Redesigning a minibinder for a PqqD family protein

Target, a PqqD family protein from Chloroflexota: MTQNAMFSGLVIDERGNAVEVSQVGDRACYVVNDDGFHRHIDAEMVDRQVLRFMRGQVEGQRDLAVTSMLDMLGQDDIFTKAAIESSIDNMEDAVGNPIPQDALQWLGMLGFQIVINEQGEVQEINLPAGGIEEE

Starting binder, 94 residues: NRRRRRRRRLKKIFLIRALFFQFHNALEMVKNANDVEEARRYLELAKAIAKALAKLLKESDDIDPVVADLFKKYILNKVKEEEEEIEEEEEEEQ

Structure prediction before any mutation:
Amino acid sequence: MTQNAMFSGLVIDERGNAVEVSQVGDRACYVVNDDGFHRHIDAEMVDRQVLRFMRGQVEGQRDLAVTSMLDMLGQDDIFTKAAIESSIDNMEDAVGNPIPQDALQWLGMLGFQIVINEQGEVQEINLPAGGIEEE
Amino acid sequence: NRRRRRRRRLKKIFLIRALFFQFHNALEMVKNANDVEEARRYLELAKAIAKALAKLLKESDDIDPVVADLFKKYILNKVKEEEEEIEEEEEEEQ
């Protein structure tokens, strides 16, 4: 069984350097350069944190999400609304599912960028500091 | 209003990112479905998410309209590709 890194090309370290992916056995790892040391961090560990973080961001905006969906669905498509809400609630279950390169490119265009430290702890997911002011 | 507008833009872009991720996940579930009925259910979910994404992209002021249109076309094309794959499987089972 081959484990994939879900967010290849979207991860940087705290200094802004790109974090590459390397295969160690049958596991993908994010490689963080810690002052000359190349630390291999299990991709599943990072990816689960990212999905948890994304879920938390949506949880703080659940009313906006629900209102938007009700407006779009004409109020009577409660099955679809429940399915979308369940998908958000269980976002971490997607760990290990591959993301196609074209989808990763679109996430990057939407400003999706993941900052991790040398222990593999996710520090932030967003545009660089001041990003929303660049509009 | 500037602070409120900034907070509103952050909320929408986070929702768009999350829904796009879930859209992709639903399409992956179509590919991994055990039978055509299951594949159809996940495809309907993907279509519903695509519809929500299209509306959010149209209503968002923090995404370039040209980029939003291209993203919408990308989403719709991915749904069409998976729908065609399901139709091929239905023909082979007959």

The target site is mostly helical. Its nonpolar surface includes Met54, Met91, Trp106 and Leu110, accompanied by polar residues such as Gln57, Asp102 and Asn126. The structures here are predictions, and every change in binding is a computer model's assessment of them, not a measurement.

Each design is built on and compared with the best so far, called the reference. Replacements are always in the binder; three-letter names denote target residues unless marked otherwise.

What comes of changing asparagine 25 to glutamine and glutamate 44 to arginine? The asparagine hydrogen-bonds to Asn97; the glutamate has no lasting contact.

Result: Predicted affinity is higher, and both replacements are kept. The glutamine retains the bond and reaches Ala94, while the arginine grazes Thr80. Either could be responsible.

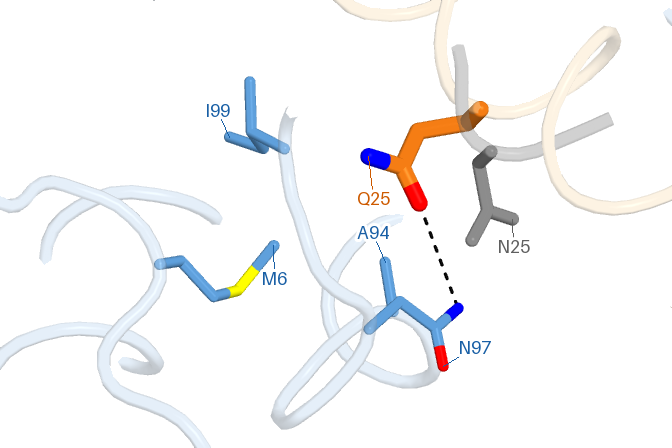
Asparagine 25 (gray) to glutamine (orange) is shown with target Ala94 and Asn97 (blue). Dashes in these pictures mark polar contacts in a single prediction; the description keeps to bonds found in a majority of the models.

What about phenylalanine 71 to tyrosine? This third-helix ring rests against Trp106 and Leu110.

Result: Computed binding goes down. The tyrosine hydrogen-bonds to the Trp106 backbone, but binder Leu70 loses contact with that residue. Accommodating the hydroxyl may disturb the nonpolar packing.

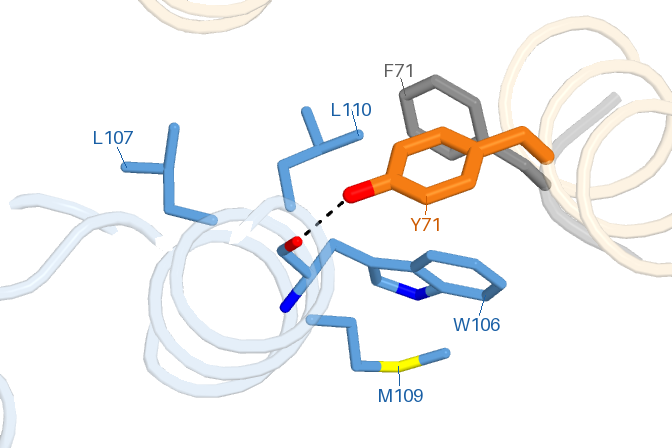
Phenylalanine 71 to tyrosine appears beside target Trp106 and Leu110.

How does tyrosine 74 to glutamate fare? The tyrosine lies against Trp106 and hydrogen-bonds to Asp102.

Result: There is a predicted loss. Both interactions disappear, and the new negative charge sits near Asp102, which probably repels it.

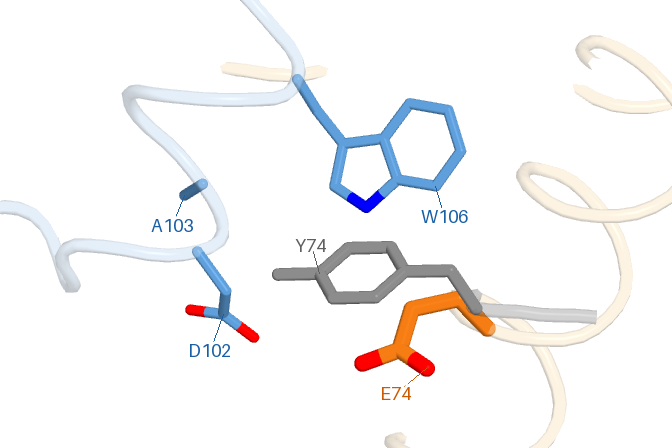
Tyrosine 74 to glutamate appears with target Asp102 and Trp106.

What follows from leucine 45 to lysine, aspartate 62 to glycine and valine 67 to isoleucine? The leucine touches Ala83 and Ile84, the valine touches Trp106, and the loop aspartate has no regular partner.

Result: Predicted affinity is about level, so the reference stands. The lysine and glycine only skim the target, while the isoleucine adds Met109. Gains and losses may cancel.

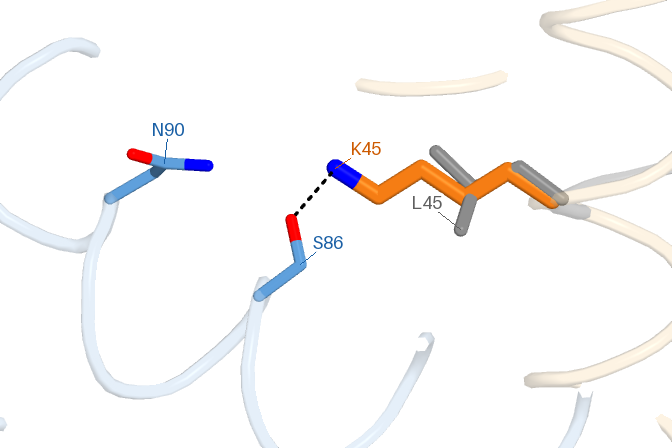
Leucine 45 to lysine is shown near target Ser86 and Asn90, with the old binder overlaid on the new pose.

What happens with leucine 70 to tyrosine and lysine 78 to tyrosine? The leucine meets Trp106, and the lysine forms a salt bridge with Asp102.

Result: The pair is predicted to impair binding. Position 70 still meets Trp106, but the salt bridge becomes a hydrogen bond, plausibly a poorer match for an acid. Neither replacement is tested alone.

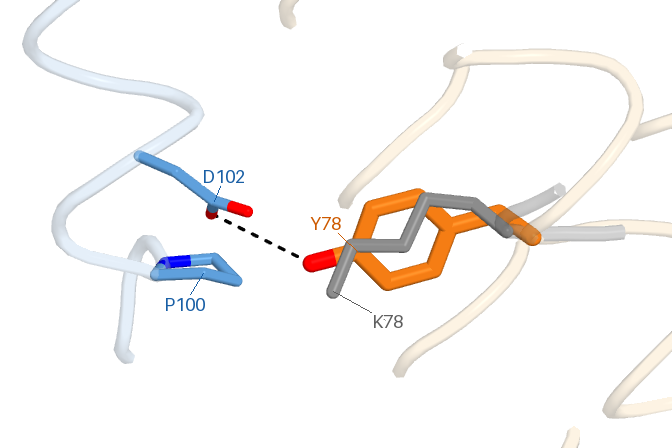
Lysine 78 to tyrosine appears with target Pro100 and Asp102.

What does arginine 17 to glutamine do? This first-helix arginine lies against Leu110, Gly111 and Phe112.

Result: Computed binding goes up, making this design the reference. The glutamine contacts Leu107 and Phe112 and hydrogen-bonds to Asn126 and the Leu110 backbone. Its length seems to allow snug packing and polar bonding together.

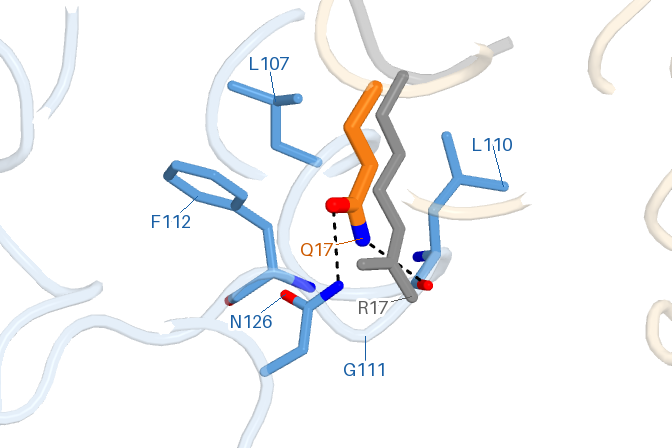
Arginine 17 to glutamine is shown among target Leu107, Leu110, Phe112 and Asn126.

What about glutamine 17 to valine, lysine 55 to histidine and tyrosine 74 to glycine together? The glutamine bonds to Leu110 and Asn126, the lysine pairs with Asp71, and the tyrosine engages Asp102 and Trp106.

Result: Predicted affinity is much lower. The binder shifts, the valine packs without hydrogen bonds, the histidine only brushes Met72, and the glycine holds no contact. Losing several anchors at once probably explains the drop.

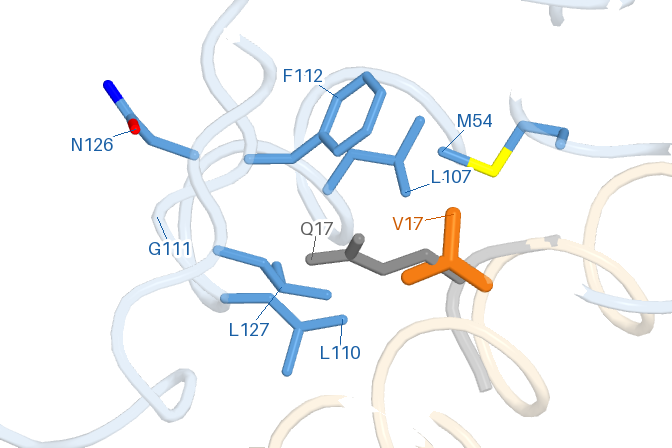
Glutamine 17 to valine appears with target Met54, Leu107 and Phe112.

How does glutamine 17 to serine fare alone? Besides its hydrogen bonds, the glutamine touches Leu107 and Phe112.

Result: This brings a predicted loss. Serine keeps only the Phe112 contact and is probably too short to reach the bonding partners.

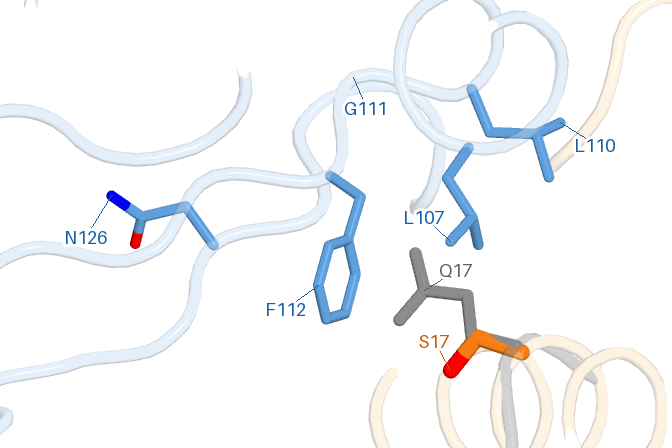
Glutamine 17 to serine appears with target Leu110, Phe112 and Asn126.

And glutamine 17 to asparagine with alanine 18 to isoleucine? The glutamine links Leu110 and Asn126, while the alanine sits against Met54.

Result: Computed binding goes down sharply. The binder moves, the asparagine retains only Leu107, and the isoleucine grazes Val58 and Met91. A shortened amide and a bulkier neighbor may both fit poorly.

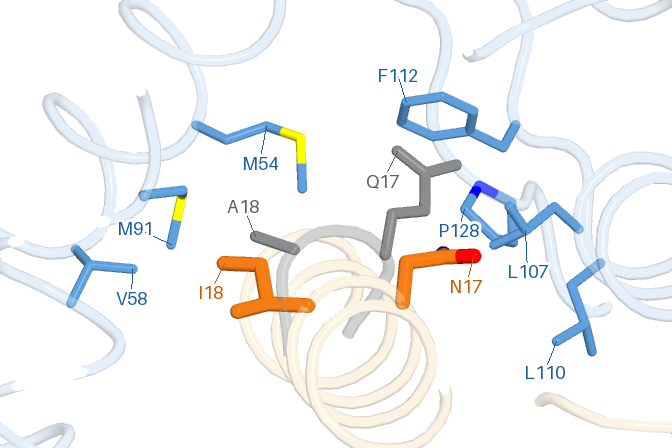
Glutamine 17 to asparagine and alanine 18 to isoleucine appear with target Met54, Val58 and Leu107.

What comes of arginine 3 to asparagine with glutamine 17 to arginine? Position 3 has no lasting contact; the glutamine nestles against Leu107 and Phe112.

Result: Predicted affinity is lower. Position 3 stays free. The restored arginine hydrogen-bonds to the target backbone but misses Leu107, and binder Phe14 and Ala18 lose contacts. Its bulk may cost more than its bonds return.

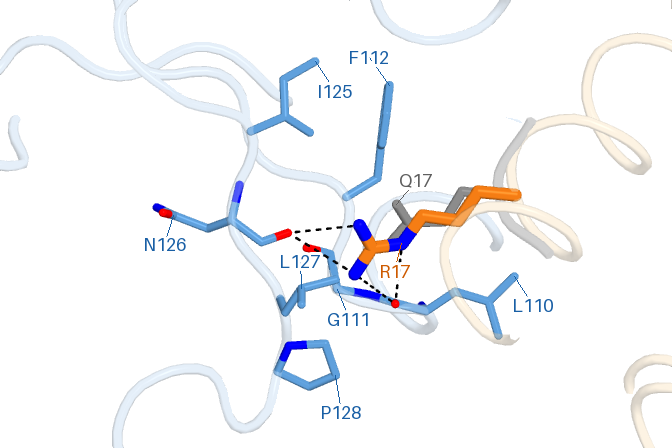
Glutamine 17 to arginine is shown with target Leu110, Gly111 and Asn126.

What does phenylalanine 14 to arginine do? The ring touches Phe53, Gln57, Ile125 and Asn126.

Result: The replacement is predicted to improve binding and is carried forward. The arginine still lies along Phe53 and Gln57, and hydrogen-bonds to Asn126 and the Ile125 backbone. A nonpolar stem with a polar tip apparently suits this mixed surface.

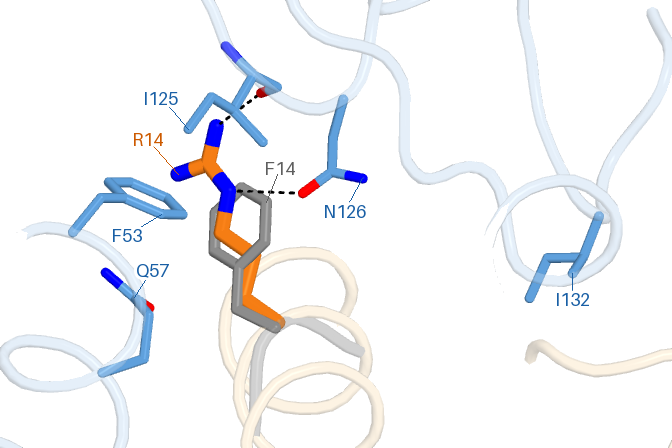
Phenylalanine 14 to arginine appears with target Phe53, Gln57, Ile125 and Asn126.

What about arginine 9 to glutamine with arginine 14 to phenylalanine? Only the latter arginine engages the target, bonding to Ile125 and Asn126.

Result: Computed binding goes down. Position 9 remains unengaged, and the ring packs as it did earlier, so the lost hydrogen bonds are the likely cause.

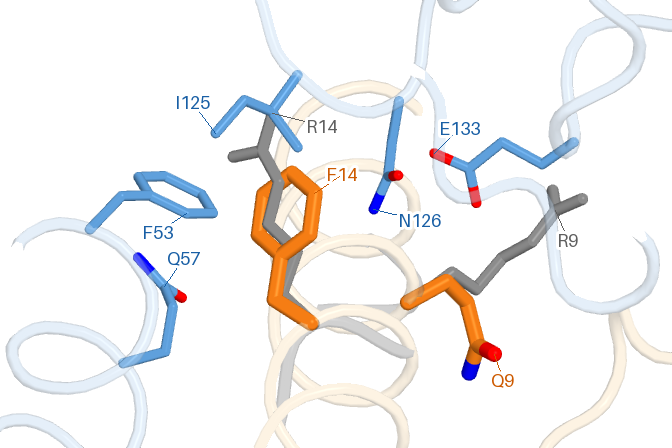
Arginine 14 to phenylalanine and arginine 9 to glutamine appear with target Phe53, Asn126 and Glu133.

How does alanine 52 to aspartate fare? This second-helix alanine sits against Ser68 and Met69.

Result: It is predicted to impair binding. The aspartate hydrogen-bonds to Ser68 but gives up Met69. That bond probably cannot repay the cost of partly burying a charge.

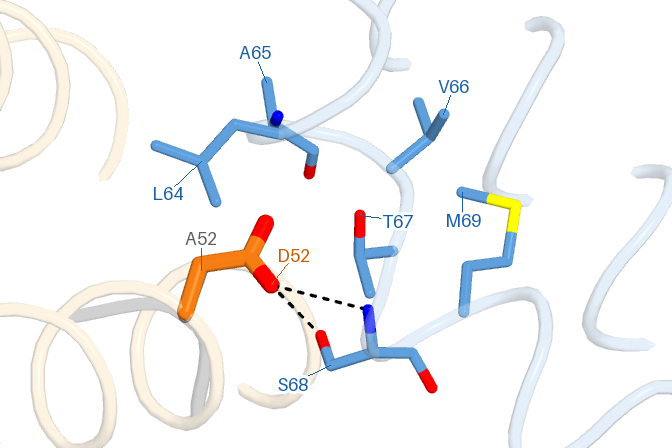
Alanine 52 to aspartate appears beside target Ser68 and Met69.

What follows from arginine 6 to aspartate and lysine 55 to leucine? The arginine brushes Pro128; the lysine forms a salt bridge with Asp71.

Result: Computed binding hardly moves, and neither is kept. The aspartate finds no partner, while the leucine settles against Met72, perhaps offsetting the lost bridge.

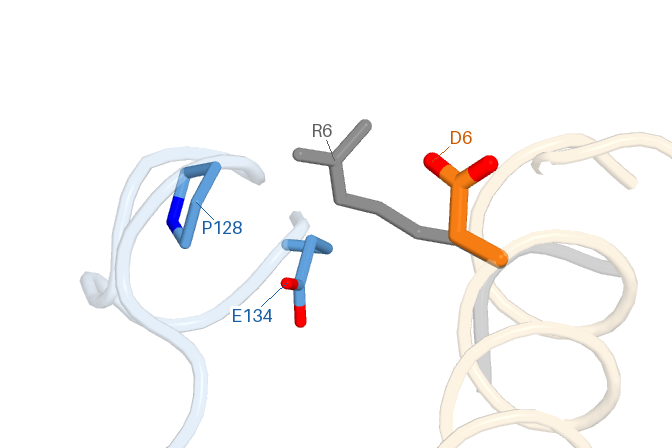
Arginine 6 to aspartate is shown with target Pro128 and Glu134.

What happens with glutamine 22 to methionine, lysine 51 to serine and phenylalanine 71 to leucine? The glutamine bonds to Ser87 and touches Met91, the lysine meets Met72, and the ring contacts Trp106 and Leu110.

Result: A predicted gain makes this design the reference. The methionine fits against Ser87, Ile88 and Met91, while the serine and leucine keep their predecessors' partners. Added nonpolar packing may help, though no design separates the three replacements.

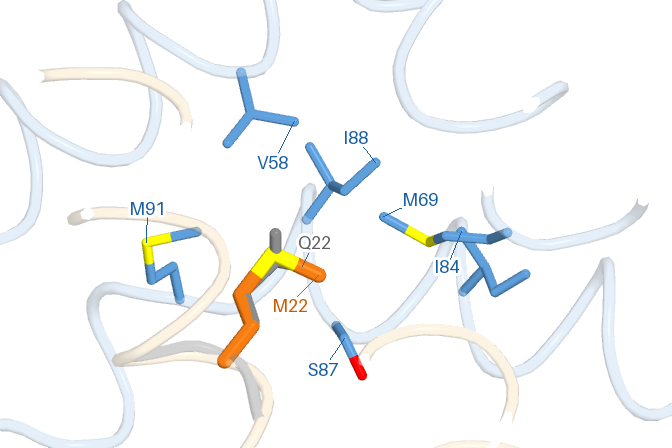
Glutamine 22 to methionine appears among target Ser87, Ile88 and Met91.

What about arginine 41 to phenylalanine, leucine 56 to phenylalanine and leucine 70 to asparagine? Position 41 has no regular contact, 56 grazes Leu64, and 70 touches Trp106.

Result: Predicted affinity is essentially unchanged, and the reference stays. The ring at 41 meets Phe79, Thr80 and Ala83, the ring at 56 meets Leu64 and Ser68, and the asparagine keeps Trp106. These contacts do not explain the flat outcome.

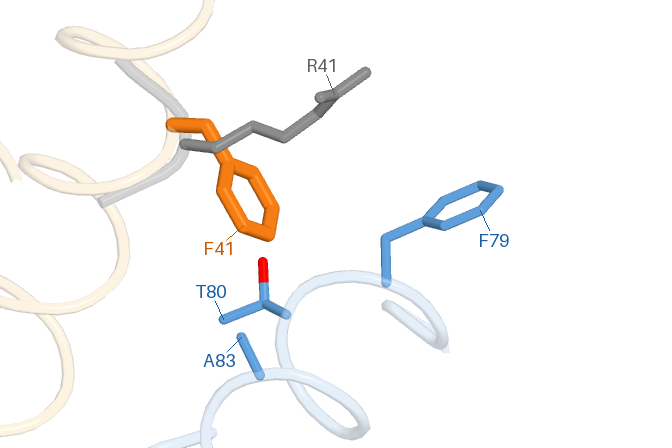
Arginine 41 to phenylalanine appears with target Phe79, Thr80 and Ala83.

What does leucine 56 to phenylalanine do alone, given the leucine's faint contact with Leu64?

Result: There is no clear predicted change, so it is not adopted. The ring again reaches Leu64 and Ser68, while binder Lys55 trades its Asp71 salt bridge for a hydrogen bond to Ser68, possibly an even exchange.

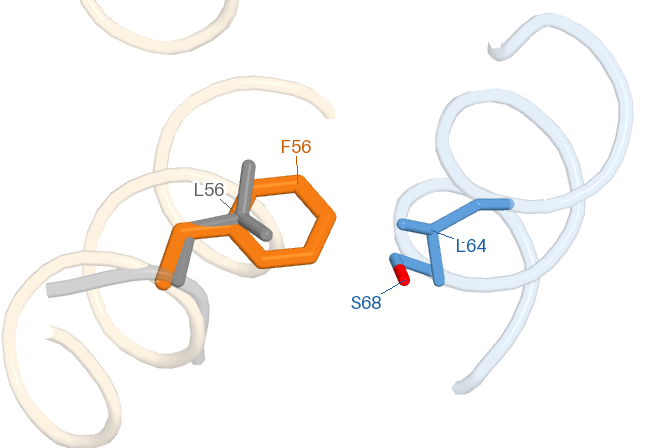
Leucine 56 to phenylalanine appears beside target Leu64 and Ser68.

How does histidine 24 to aspartate fare? The histidine rests against Ala103.

Result: Computed binding stays about the same, and the histidine remains. The aspartate lightly touches Pro98, Ile99, Pro100 and Ala103, suggesting a tolerant edge position.

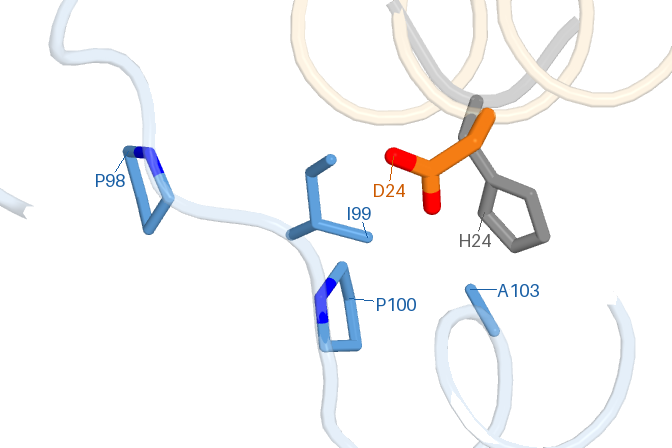
Histidine 24 to aspartate is shown with target Pro98, Pro100 and Ala103.

The best design overall has much higher predicted affinity than the start. It carries binder Arg14, Gln17, Met22, Gln25, Arg44, Ser51 and Leu71.

Final sequence: NRRRRRRRRLKKIRLIQALFFMFHQALEMVKNANDVEEARRYLRLAKAIASALAKLLKESDDIDPVVADLLKKYILNKVKEEEEEIEEEEEEEQ

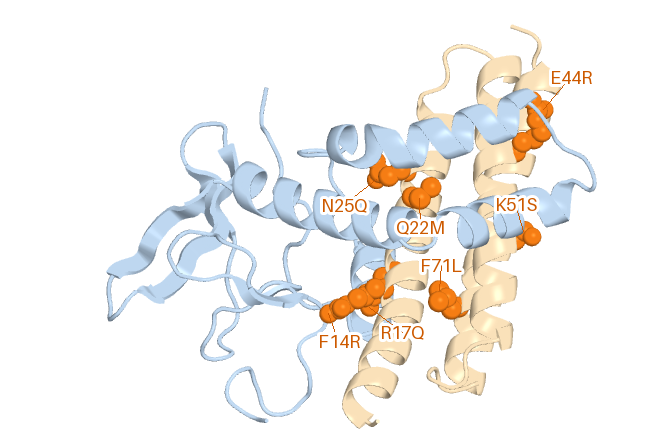
The final complex shows the target in pale blue and the binder in pale orange, with replaced side chains as orange spheres.

What does this target want from a binder? On the first helix, the predictions favor side chains that both pack and hydrogen-bond near Asn126: arginine at 14 and glutamine at 17. Beside them, binder Ala18, Phe20, Phe21 and Met22 cover nonpolar surface, although the two rings are never varied. The second helix does better with alanine than aspartate at 52. On the third, the favored arrangement is a nonpolar residue at 71 against Trp106, with tyrosine at 74 and lysine at 78 engaging Asp102.

The predictions argue against acids at 52 or 74, tyrosine at 71, and shorter side chains or arginine at 17. An added hydrogen bond tends not to raise computed affinity when existing packing is lost with it.